Nanobody designs against Methanolobus acylphosphatase

Target, acylphosphatase from Methanolobus (possibly one domain of it): MQDVNTNAEAHASATILVSGRVQGVYFRKFTVDNATELGLTGFAKNLPDGRVEVVAEGKRADIEKLLGLLGEGPSHAAVKDLDVNWSSYSGKFTDFRIHR
Starting nanobody, the first template, numbered sequentially like the target: EVQLVESGGGLVEAGGSLRLSCVASGLTVKNWNMAWFRQVPGQEREFVSHIRSDDGSTYYADSVKGRFTISRDNAKNAMYLQMNELKPDDTAVYYCAATVGDSGDLRDPSAYIFWGQGTQVTVSS

Folding the sequences together gives this model.
């Protein structure tokens, strides 16, 4: 069933695990720049297993725009997988930053 | 904004043909695993076909194999489903869907991030 009840203006949270050649290719900076432009809060973090963890909060529609950008990636990245887990908006972030 | 827009559905007699299109914006079709699913009201979405981004290989549900052909046109940023030898059992709303990678089973709707609004195909006997 198509989800016709998804409210594009509703605030949401997504945890996104990005796999591929995504570390050392400016992926976190790419993410922060785009997420900030979209008015999203959260972070991008390199994981020890080579993935990038992105947590993004804001309007559902804006998180979806970010997902499209992440799937494309910056020019030197090669995104092989996006594992997206949606959850309730927490409101705990005040900006979008690289997380150590 | 990512949008997937299906078109080409309609009413057709059994044995006939239709060609469905899915035009994408906000993503590059070549870089995404793309799929067609279909749904009859009251039932779960059923896998029809997918085309993989990495090598362009195609896969089909047994019920449509040999009758349906999935393809893409990277210049038009579109995916197609050519449906031949249509049967009343093919009546459904057809959805295009997109994901990156195969963290789940590409035959499972839960693997897909973006979905179109659907186009109705009705096959009369």
């Amino acid at each position: 069933m198509q989800d016709v009840n998804t409210n594009a203006e509703a605030h949401a949270s997504a945890t996104i695990l990005v796999s591929g050649r995504v570390q050392g290719v400016y992926f976190r900076k790419f993410t922060v720049d785009n997420a900030t432009e979209l008015g999203l809060t959260g972070f991008a973090k390199n994981l020890p297993d080579g993935r990038v963890e992105v947590v993004a909060e804001g309007k559902r529609a804006d998180i979806e725009k970010l997902l499209g950008l992440l799937g494309e990636g910056p020019s030197h990245a090669a995104v092989k997988d996006l594992d997206v887990n949606w959850s309730s908006y927490s409101g705990k972030f005040t900006d979008f930053r690289i997380h150590r | 904004e990512v949008q997937l827009v299906e078109s080409g559905g309609g009413l057709v007699e059994a044995g006939g043909s239709l060609r469905l299109s899915c035009v994408a914006s906000g993503l590059t079709v070549k870089n995404w695993n793309m799929a067609w699913f279909r749904q009859v009201p009251g039932q779960e979405r059923e896998f029809v076909s997918h085309i993989r981004s990495d090598d362009g290989s195609t896969y089909y549900a047994d019920s449509v194999k040999g009758r349906f052909t999935i393809s893409r046109d990277n210049a038009k940023n579109a995916m197609y489903l050519q449906m031949n030898e249509l049967k009343p059992d093919d009546t459904a709303v057809y959805y295009c869907a997109a994901t990156v990678g195969d963290s789940g089973d590409l035959r499972d709707p839960s693997a897909y991030i973006f979905w179109g609004q659907g186009t109705q195909v009705t096959v009369s006997s």

Every structure and every statement about binding below comes from computational prediction, not from measurement.

1. Here Ile113 to Phe is examined. Binding to the target is predicted to be diminished by it. Ile113 sits in CDR3, where its aliphatic side chain rests against the target's Leu82 and Val84. With Phe113, the model no longer places the residue reliably, so no replacement contacts can be read. The larger, flat ring may simply fit this spot less well than the compact Ile. The template keeps Ile113.

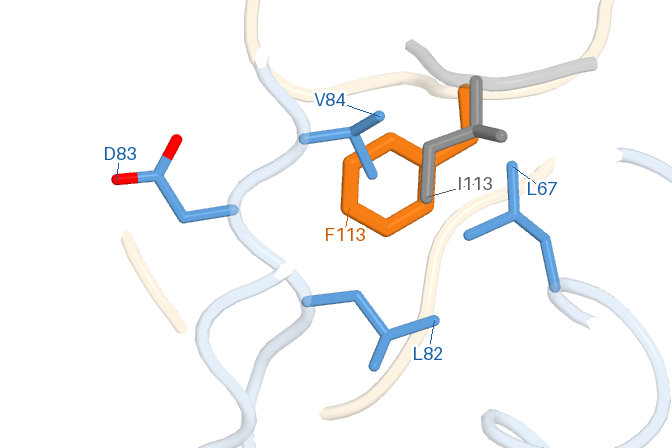
Close-up of Ile113 to Phe, with the old side chain in gray, the new one in orange and the target's Leu67, Leu82, Asp83 and Val84 in blue. The close-ups each come from a single predicted structure, whose polar contacts are dashed; the discussion ignores those that don't recur across predictions.

2. After Gly101 to Trp, the predicted affinity for the target is lower. Gly101, in CDR3, has no side chain; it contributes a hydrogen bond between its own backbone and that of the target's Lys80. The position of Trp101 is uncertain in the model, and that bond can no longer be counted on. A likely reason is bulk, since a very large side chain now has to be housed where there was none. The template is unchanged.

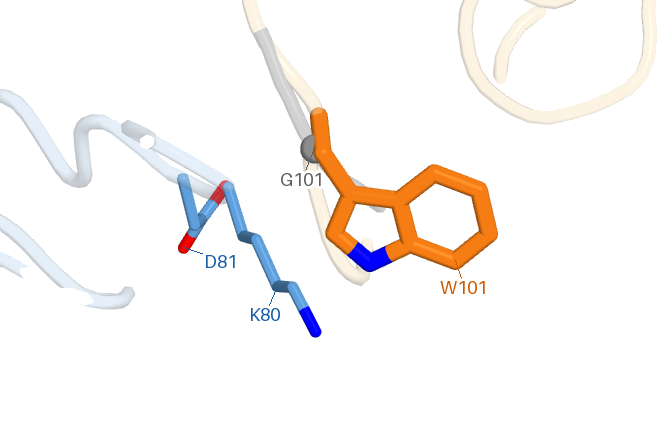
Close-up of Gly101 to Trp beside the target's Lys80 and Asp81.

3. In the presence of Asn31 to Lys, binding to the target appears greatly enhanced in the prediction. Asn31 lies in CDR1 and makes a side-chain hydrogen bond to the target's Glu72. Lys31 forms a salt bridge with that same Glu72, hydrogen-bonds to its backbone and lies against it as well. Opposite charges probably account for much of the gain, because neutral Asn cannot pair with the acid in this way. Lys31 is carried forward in the new template.

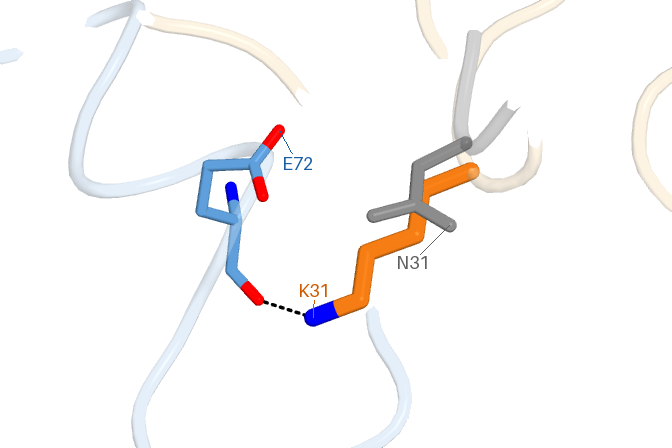
Close-up of Asn31 to Lys beside the target's Glu72.

4. Where Gly101 to Gln and Ile113 to Tyr are made together, this binder's predicted affinity slips a long way. Both residues are in CDR3. In the template, Gly101 bonds backbone to backbone with the target's Lys80, and Ile113 rests against the target's Leu82. Neither Gln101 nor Tyr113 is placed with any certainty. Both new side chains are bulkier and more polar than the old ones, which may be the trouble, but the pair does not show which mutation costs more. Neither is kept.

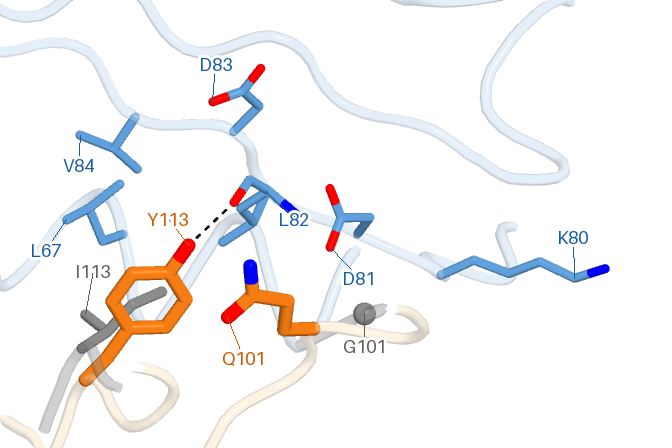
Close-up of Ile113 to Tyr and Gly101 to Gln, with the target's Leu67, Lys80, Asp81, Leu82, Asp83 and Val84.

5. Here Thr28 to Asn is examined. Binding to the target is predicted to be diminished by it. Thr28, in CDR1, holds the target's Glu72 twice, through a backbone hydrogen bond and through its side chain. Asn28 keeps the backbone bond but loses the one from the side chain. Asn is also able to hydrogen-bond, so the loss probably reflects its different size and shape rather than a lack of polarity. Thr28 stays in the template.

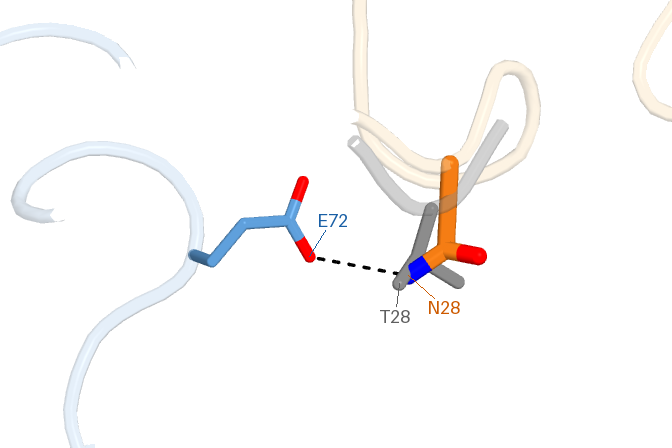
Close-up of Thr28 to Asn beside the target's Glu72.

6. After Asp102 to Tyr and Ser103 to Gly, the predicted affinity for the target is lower. These CDR3 neighbors both address the target's Asp81: Asp102 by a backbone hydrogen bond, Ser103 by bonds from its backbone and its side chain. Tyr102 keeps its backbone bond, while Gly103 loses both of Ser103's and only grazes Asp81. Gly has no side chain with which to replace the hydroxyl, a plausible part of the loss, though the two mutations are not separated. The template stands.

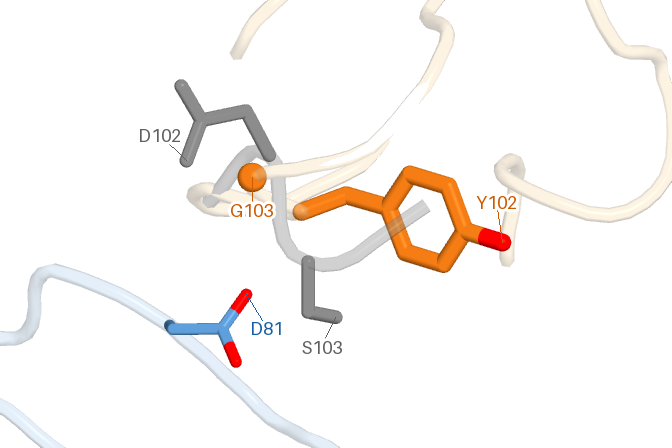
Close-up of Ser103 to Gly and Asp102 to Tyr beside the target's Asp81.

7. In the presence of Phe114 to Asn, binding to the target appears greatly diminished in the prediction. Phe114, near the end of CDR3, lies against the target's Leu67 and Gly68. Asn114 loses Leu67 and just brushes Gly68. Elsewhere, the binder's Ile113 loses Leu82 and its Glu1 loses Lys65, while Trp32 gains contact with Glu72 and Val100 with Gly71. A small polar side chain is probably a poor substitute for a greasy aromatic ring here. The template retains Phe114.

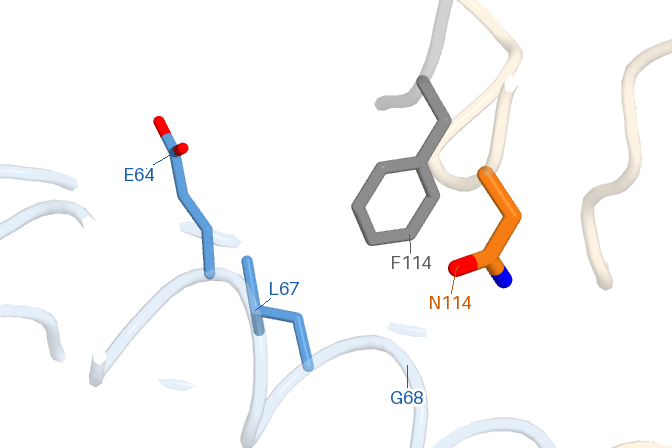
Close-up of Phe114 to Asn, with the target's Glu64, Leu67 and Gly68.

8. Where Ile113 to Met is made, this binder's predicted affinity is preserved, coming out about level with the template. Met113 rests against the target's Leu82, just as Ile113 does. Both side chains are hydrophobic, non-aromatic and of similar size, which probably explains why the exchange matters so little. With no clear gain, the template keeps Ile113.

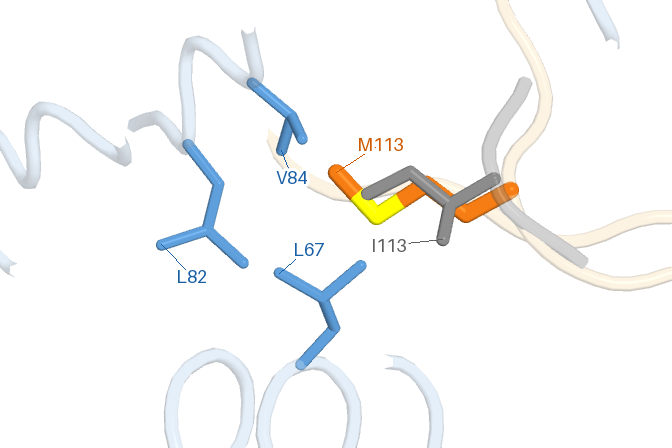
Close-up of Ile113 to Met, with the target's Leu67, Leu82 and Val84.

9. Here Thr28 to Val and Gly101 to Val are examined together. Binding to the target is predicted to be greatly diminished by them. Thr28 in CDR1 gives the target's Glu72 a backbone and a side-chain hydrogen bond; Gly101 in CDR3 pairs through its backbone with Lys80. The model settles on no dependable position for either Val. Val cannot hydrogen-bond through its side chain, so part of the hold on Glu72 would be expected to go, but the share of each mutation is unknown. Neither is kept.

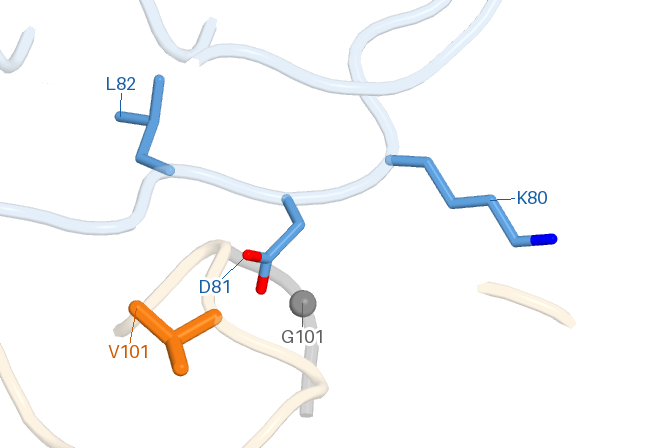
Close-up of Gly101 to Val, laid onto the earlier design's pose, with the target's Lys80, Asp81 and Leu82.

10. After Val100 to Phe and Phe114 to His, the predicted affinity for the target is far lower. Both positions are in CDR3. Val100 rests against the target's Val79, Asp81 and Leu82, and Phe114 against its Leu67 and Gly68. Neither new residue has a trustworthy placement, so the lost contacts cannot be traced one by one. His is more polar than Phe and may suit the Leu67 patch less well, but this design does not isolate either mutation. The template is unchanged.

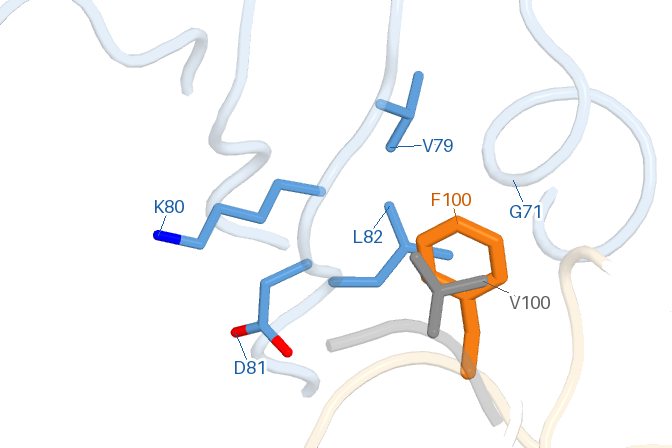
Close-up of Val100 to Phe, with the target's Gly71, Val79, Lys80, Asp81 and Leu82.

11. In the presence of Ser103 to Asp, binding to the target appears greatly diminished in the prediction. Ser103, in CDR3, hydrogen-bonds to the target's Asp81 from both backbone and side chain. For Asp103 the model offers no reliable arrangement. The likely reason is charge: an acidic side chain now faces an acidic target residue, where a neutral hydroxyl could bond to it. Ser103 remains in the template.

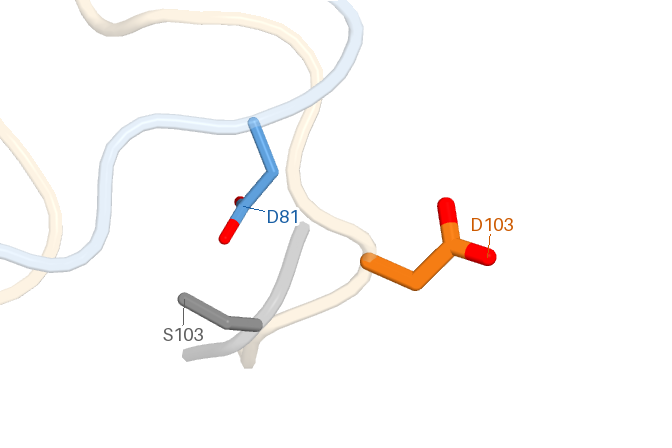
Close-up of Ser103 to Asp, laid onto the earlier design's pose, beside the target's Asp81.

12. Where Gly101 to Asp and Phe114 to Leu are made together, this binder's predicted affinity slips sharply. In CDR3 of the template, Gly101 bonds backbone to backbone with the target's Lys80, and Phe114 covers Leu67 and Gly68. Both new residues are left without a firm position. Leu is hydrophobic but lacks the broad aromatic face of Phe, and Asp adds a charged side chain where Gly had none; either could contribute, and the pair cannot say which. Neither goes forward.

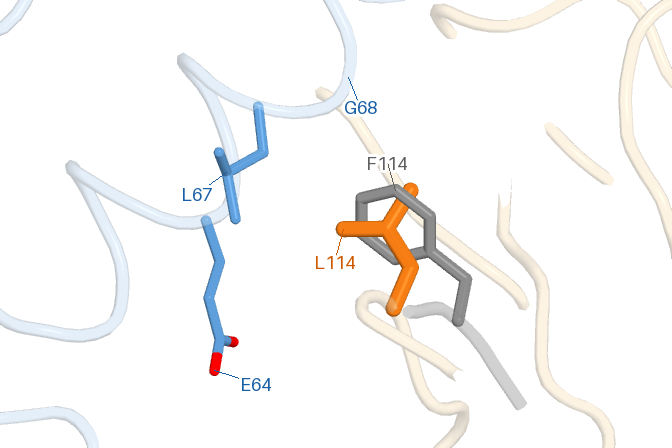
Close-up of Phe114 to Leu, with the target's Glu64, Leu67 and Gly68.

13. Here Leu27 to Ile and Asp102 to Trp are examined together. Binding to the target is predicted to be diminished by them. Leu27, at the start of CDR1, only skims the target's Glu72; Ile27 skims Gly68 as well. In CDR3, Trp102 keeps the backbone hydrogen bond that Asp102 makes to Asp81. The listed contacts therefore do not explain the loss, and the two mutations are not told apart. The template keeps Leu27 and Asp102.

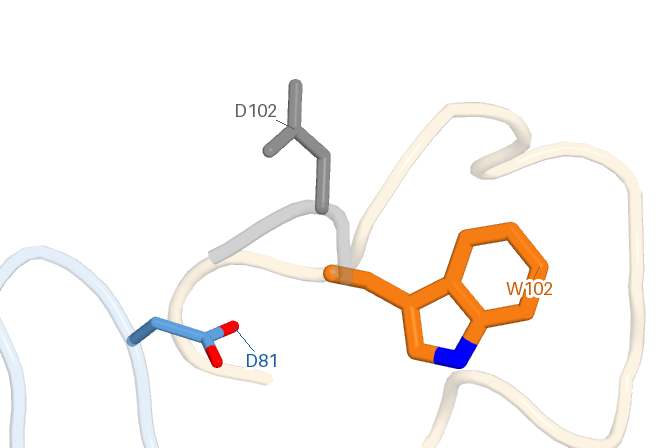
Close-up of Asp102 to Trp beside the target's Asp81.

14. After Val100 to Phe and Phe114 to Ser, the predicted affinity for the target is far lower. Val100 touches the target's Val79, Asp81 and Leu82, while Phe114 covers Leu67 and Gly68. Again neither replacement is confidently placed. Ser is too small and polar to stand in for the Phe ring, which may weigh heavily, yet Phe100 changes at the same time and could also do harm. The template is retained.

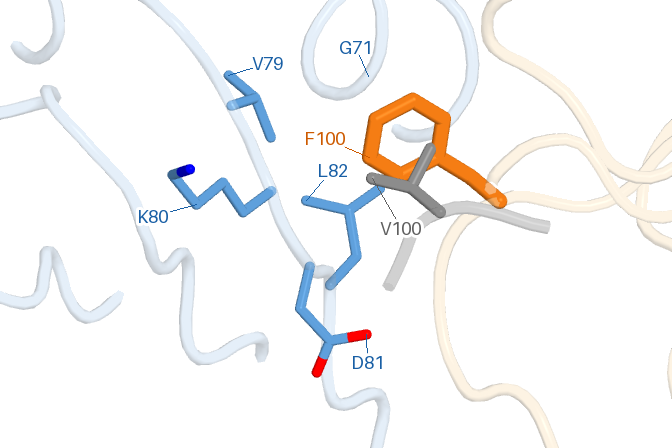
Close-up of Val100 to Phe in this second pairing, with the target's Gly71, Val79, Lys80, Asp81 and Leu82.

15. In the presence of Val100 to Arg, binding to the target appears enhanced in the prediction. Arg100 still lies against the target's Val79, Asp81 and Leu82, as Val100 does, and its side chain adds hydrogen bonds to the backbones of Gly71 and Val79. Lys31 no longer rests against Glu72, a small cost. The gain plausibly comes from a side chain long enough to keep the old contacts and polar enough to add new ones. Arg100 joins Lys31 in the new template.

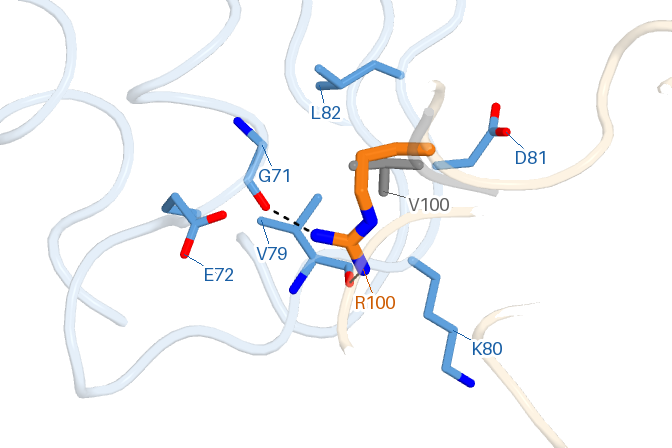
Close-up of Val100 to Arg, with the target's Gly71, Glu72, Val79, Lys80, Asp81 and Leu82.

16. Where Asp54 to Glu and Leu106 to Pro are made together, this binder's predicted affinity climbs. Asp54 is in CDR2 and Leu106 in CDR3, and neither has a lasting contact with the target before or after the change. Elsewhere, Arg100 now also rests against the target's Gly71, and the Ser103 side chain hydrogen-bonds to Asp81. Any benefit must be indirect; the contacts do not show how it arises or which mutation brings it. Glu54 and Pro106 both enter the template.

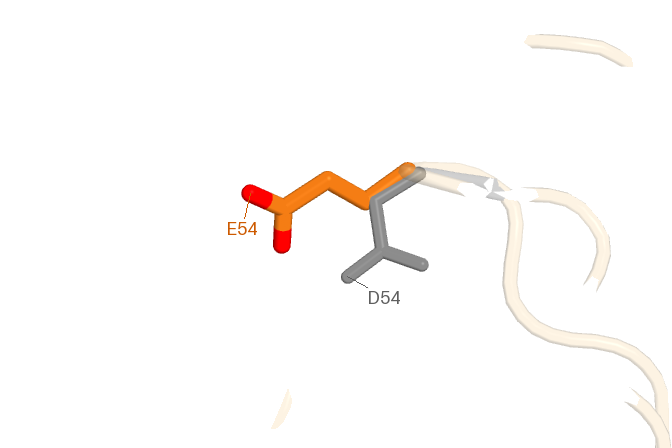
Close-up of Asp54 to Glu, with no target residue near enough to be drawn.

17. Here Ile113 to Leu is examined. Binding to the target is predicted to be practically unaffected by it. In the current template, Ile113 touches the target's Leu67, Leu82 and Val84. Leu113 keeps Leu82 and Val84 but gives up Leu67, and Arg100 loses its contact with Asp81. The two side chains are equally greasy and the same size, which probably keeps the balance level. The template stays with Ile113.

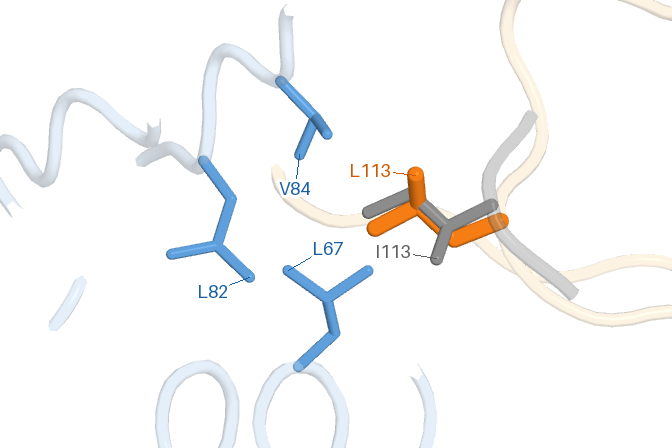
Close-up of Ile113 to Leu, with the target's Leu67, Leu82 and Val84.

18. After Arg100 to Glu and Ile113 to Leu, the predicted affinity for the target is far lower. Arg100 bonds to the backbones of Gly71 and Val79, pairs backbone to backbone with Leu82, and lies against Gly71, Val79, Asp81 and Leu82. Neither Glu100 nor Leu113 is placed dependably. Since Leu113 alone leaves this same template about level, the loss points to Glu100, whose negative charge is probably unwelcome near the target's Asp81. Both are dropped.

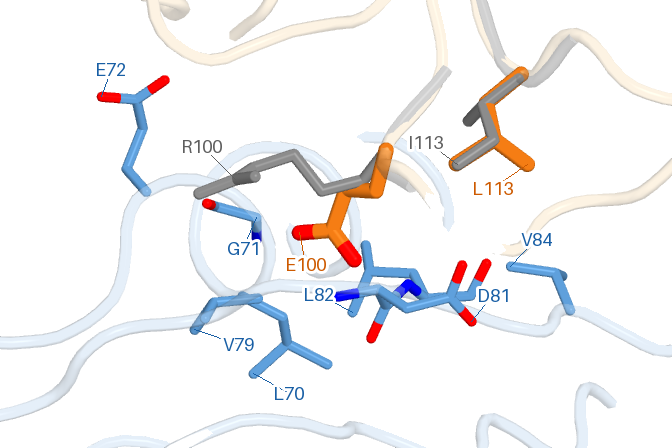
Close-up of Arg100 to Glu and Ile113 to Leu, laid onto the earlier design's pose, with the target's Leu70, Gly71, Glu72, Val79, Asp81, Leu82 and Val84.

19. In the presence of Arg100 to Thr, binding to the target appears greatly diminished in the prediction. Thr100 still rests against the target's Asp81 and Leu82, and its side chain bonds to the Leu82 backbone. It loses Arg100's bonds to Gly71 and Val79 and its contact with both, while Lys31 regains contact with Glu72. Thr is probably too short to span what Arg covers. The template keeps Arg100.

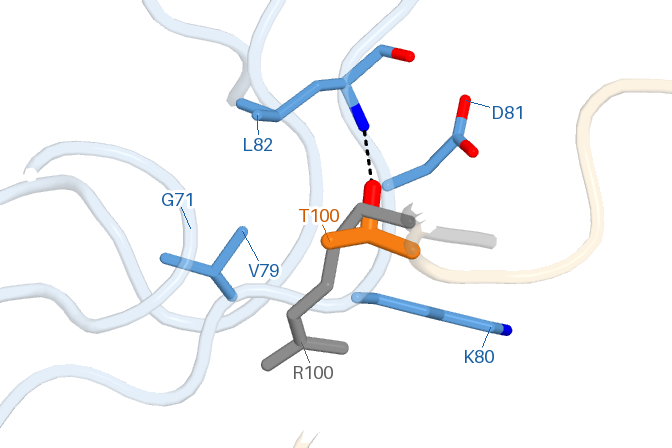
Close-up of Arg100 to Thr, with the target's Gly71, Val79, Lys80, Asp81 and Leu82.

The best design overall carries Lys31, Glu54, Arg100 and Pro106, and its predicted affinity is far higher than the starting nanobody's: EVQLVESGGGLVEAGGSLRLSCVASGLTVKKWNMAWFRQVPGQEREFVSHIRSEDGSTYYADSVKGRFTISRDNAKNAMYLQMNELKPDDTAVYYCAATRGDSGDPRDPSAYIFWGQGTQVTVSS

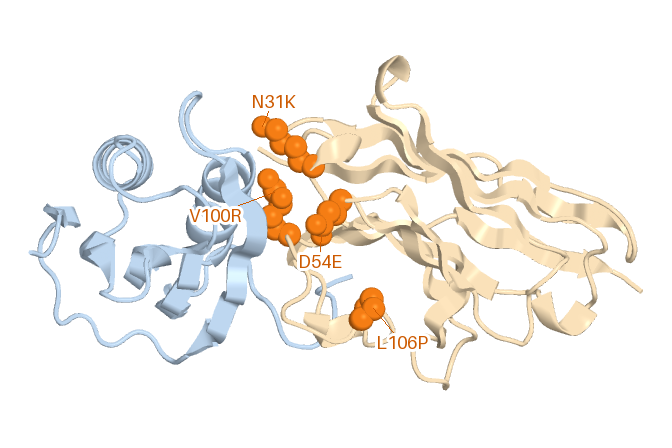
The whole final complex, with the target in pale blue, the binder in pale orange and the side chains that differ from the start as orange spheres.

What this target wants from a binder, as far as the predictions go, is a basic and polar CDR1 against Glu72 and a closely fitted CDR3 along the strand from Val79 to Val84. At position 31 they favor Lys, which pairs with the acid, and at position 28 Thr, which bonds through both backbone and side chain. Position 100 favors a long, basic Arg; Thr falls well short, and Glu appears harmful. Position 103 favors Ser, while Asp beside the target's Asp81 is best avoided. Position 101 favors Gly: Trp alone weakens predicted binding, and Gln, Val and Asp all fail in company with other mutations. Position 113 accepts Ile, Leu or Met, but not Phe. Position 114 favors Phe over Asn; His, Ser and Leu also do badly there, though never tested alone. Asp102 works through its backbone, yet the designs that replace it with Tyr or Trp both lose ground alongside a second change. Trp32, which meets Gly68, Gly71 and Glu72, was never varied, so its importance is only presumed. The gain from Glu54 with Pro106 suggests that residues away from the interface can matter too, for reasons the contacts leave open.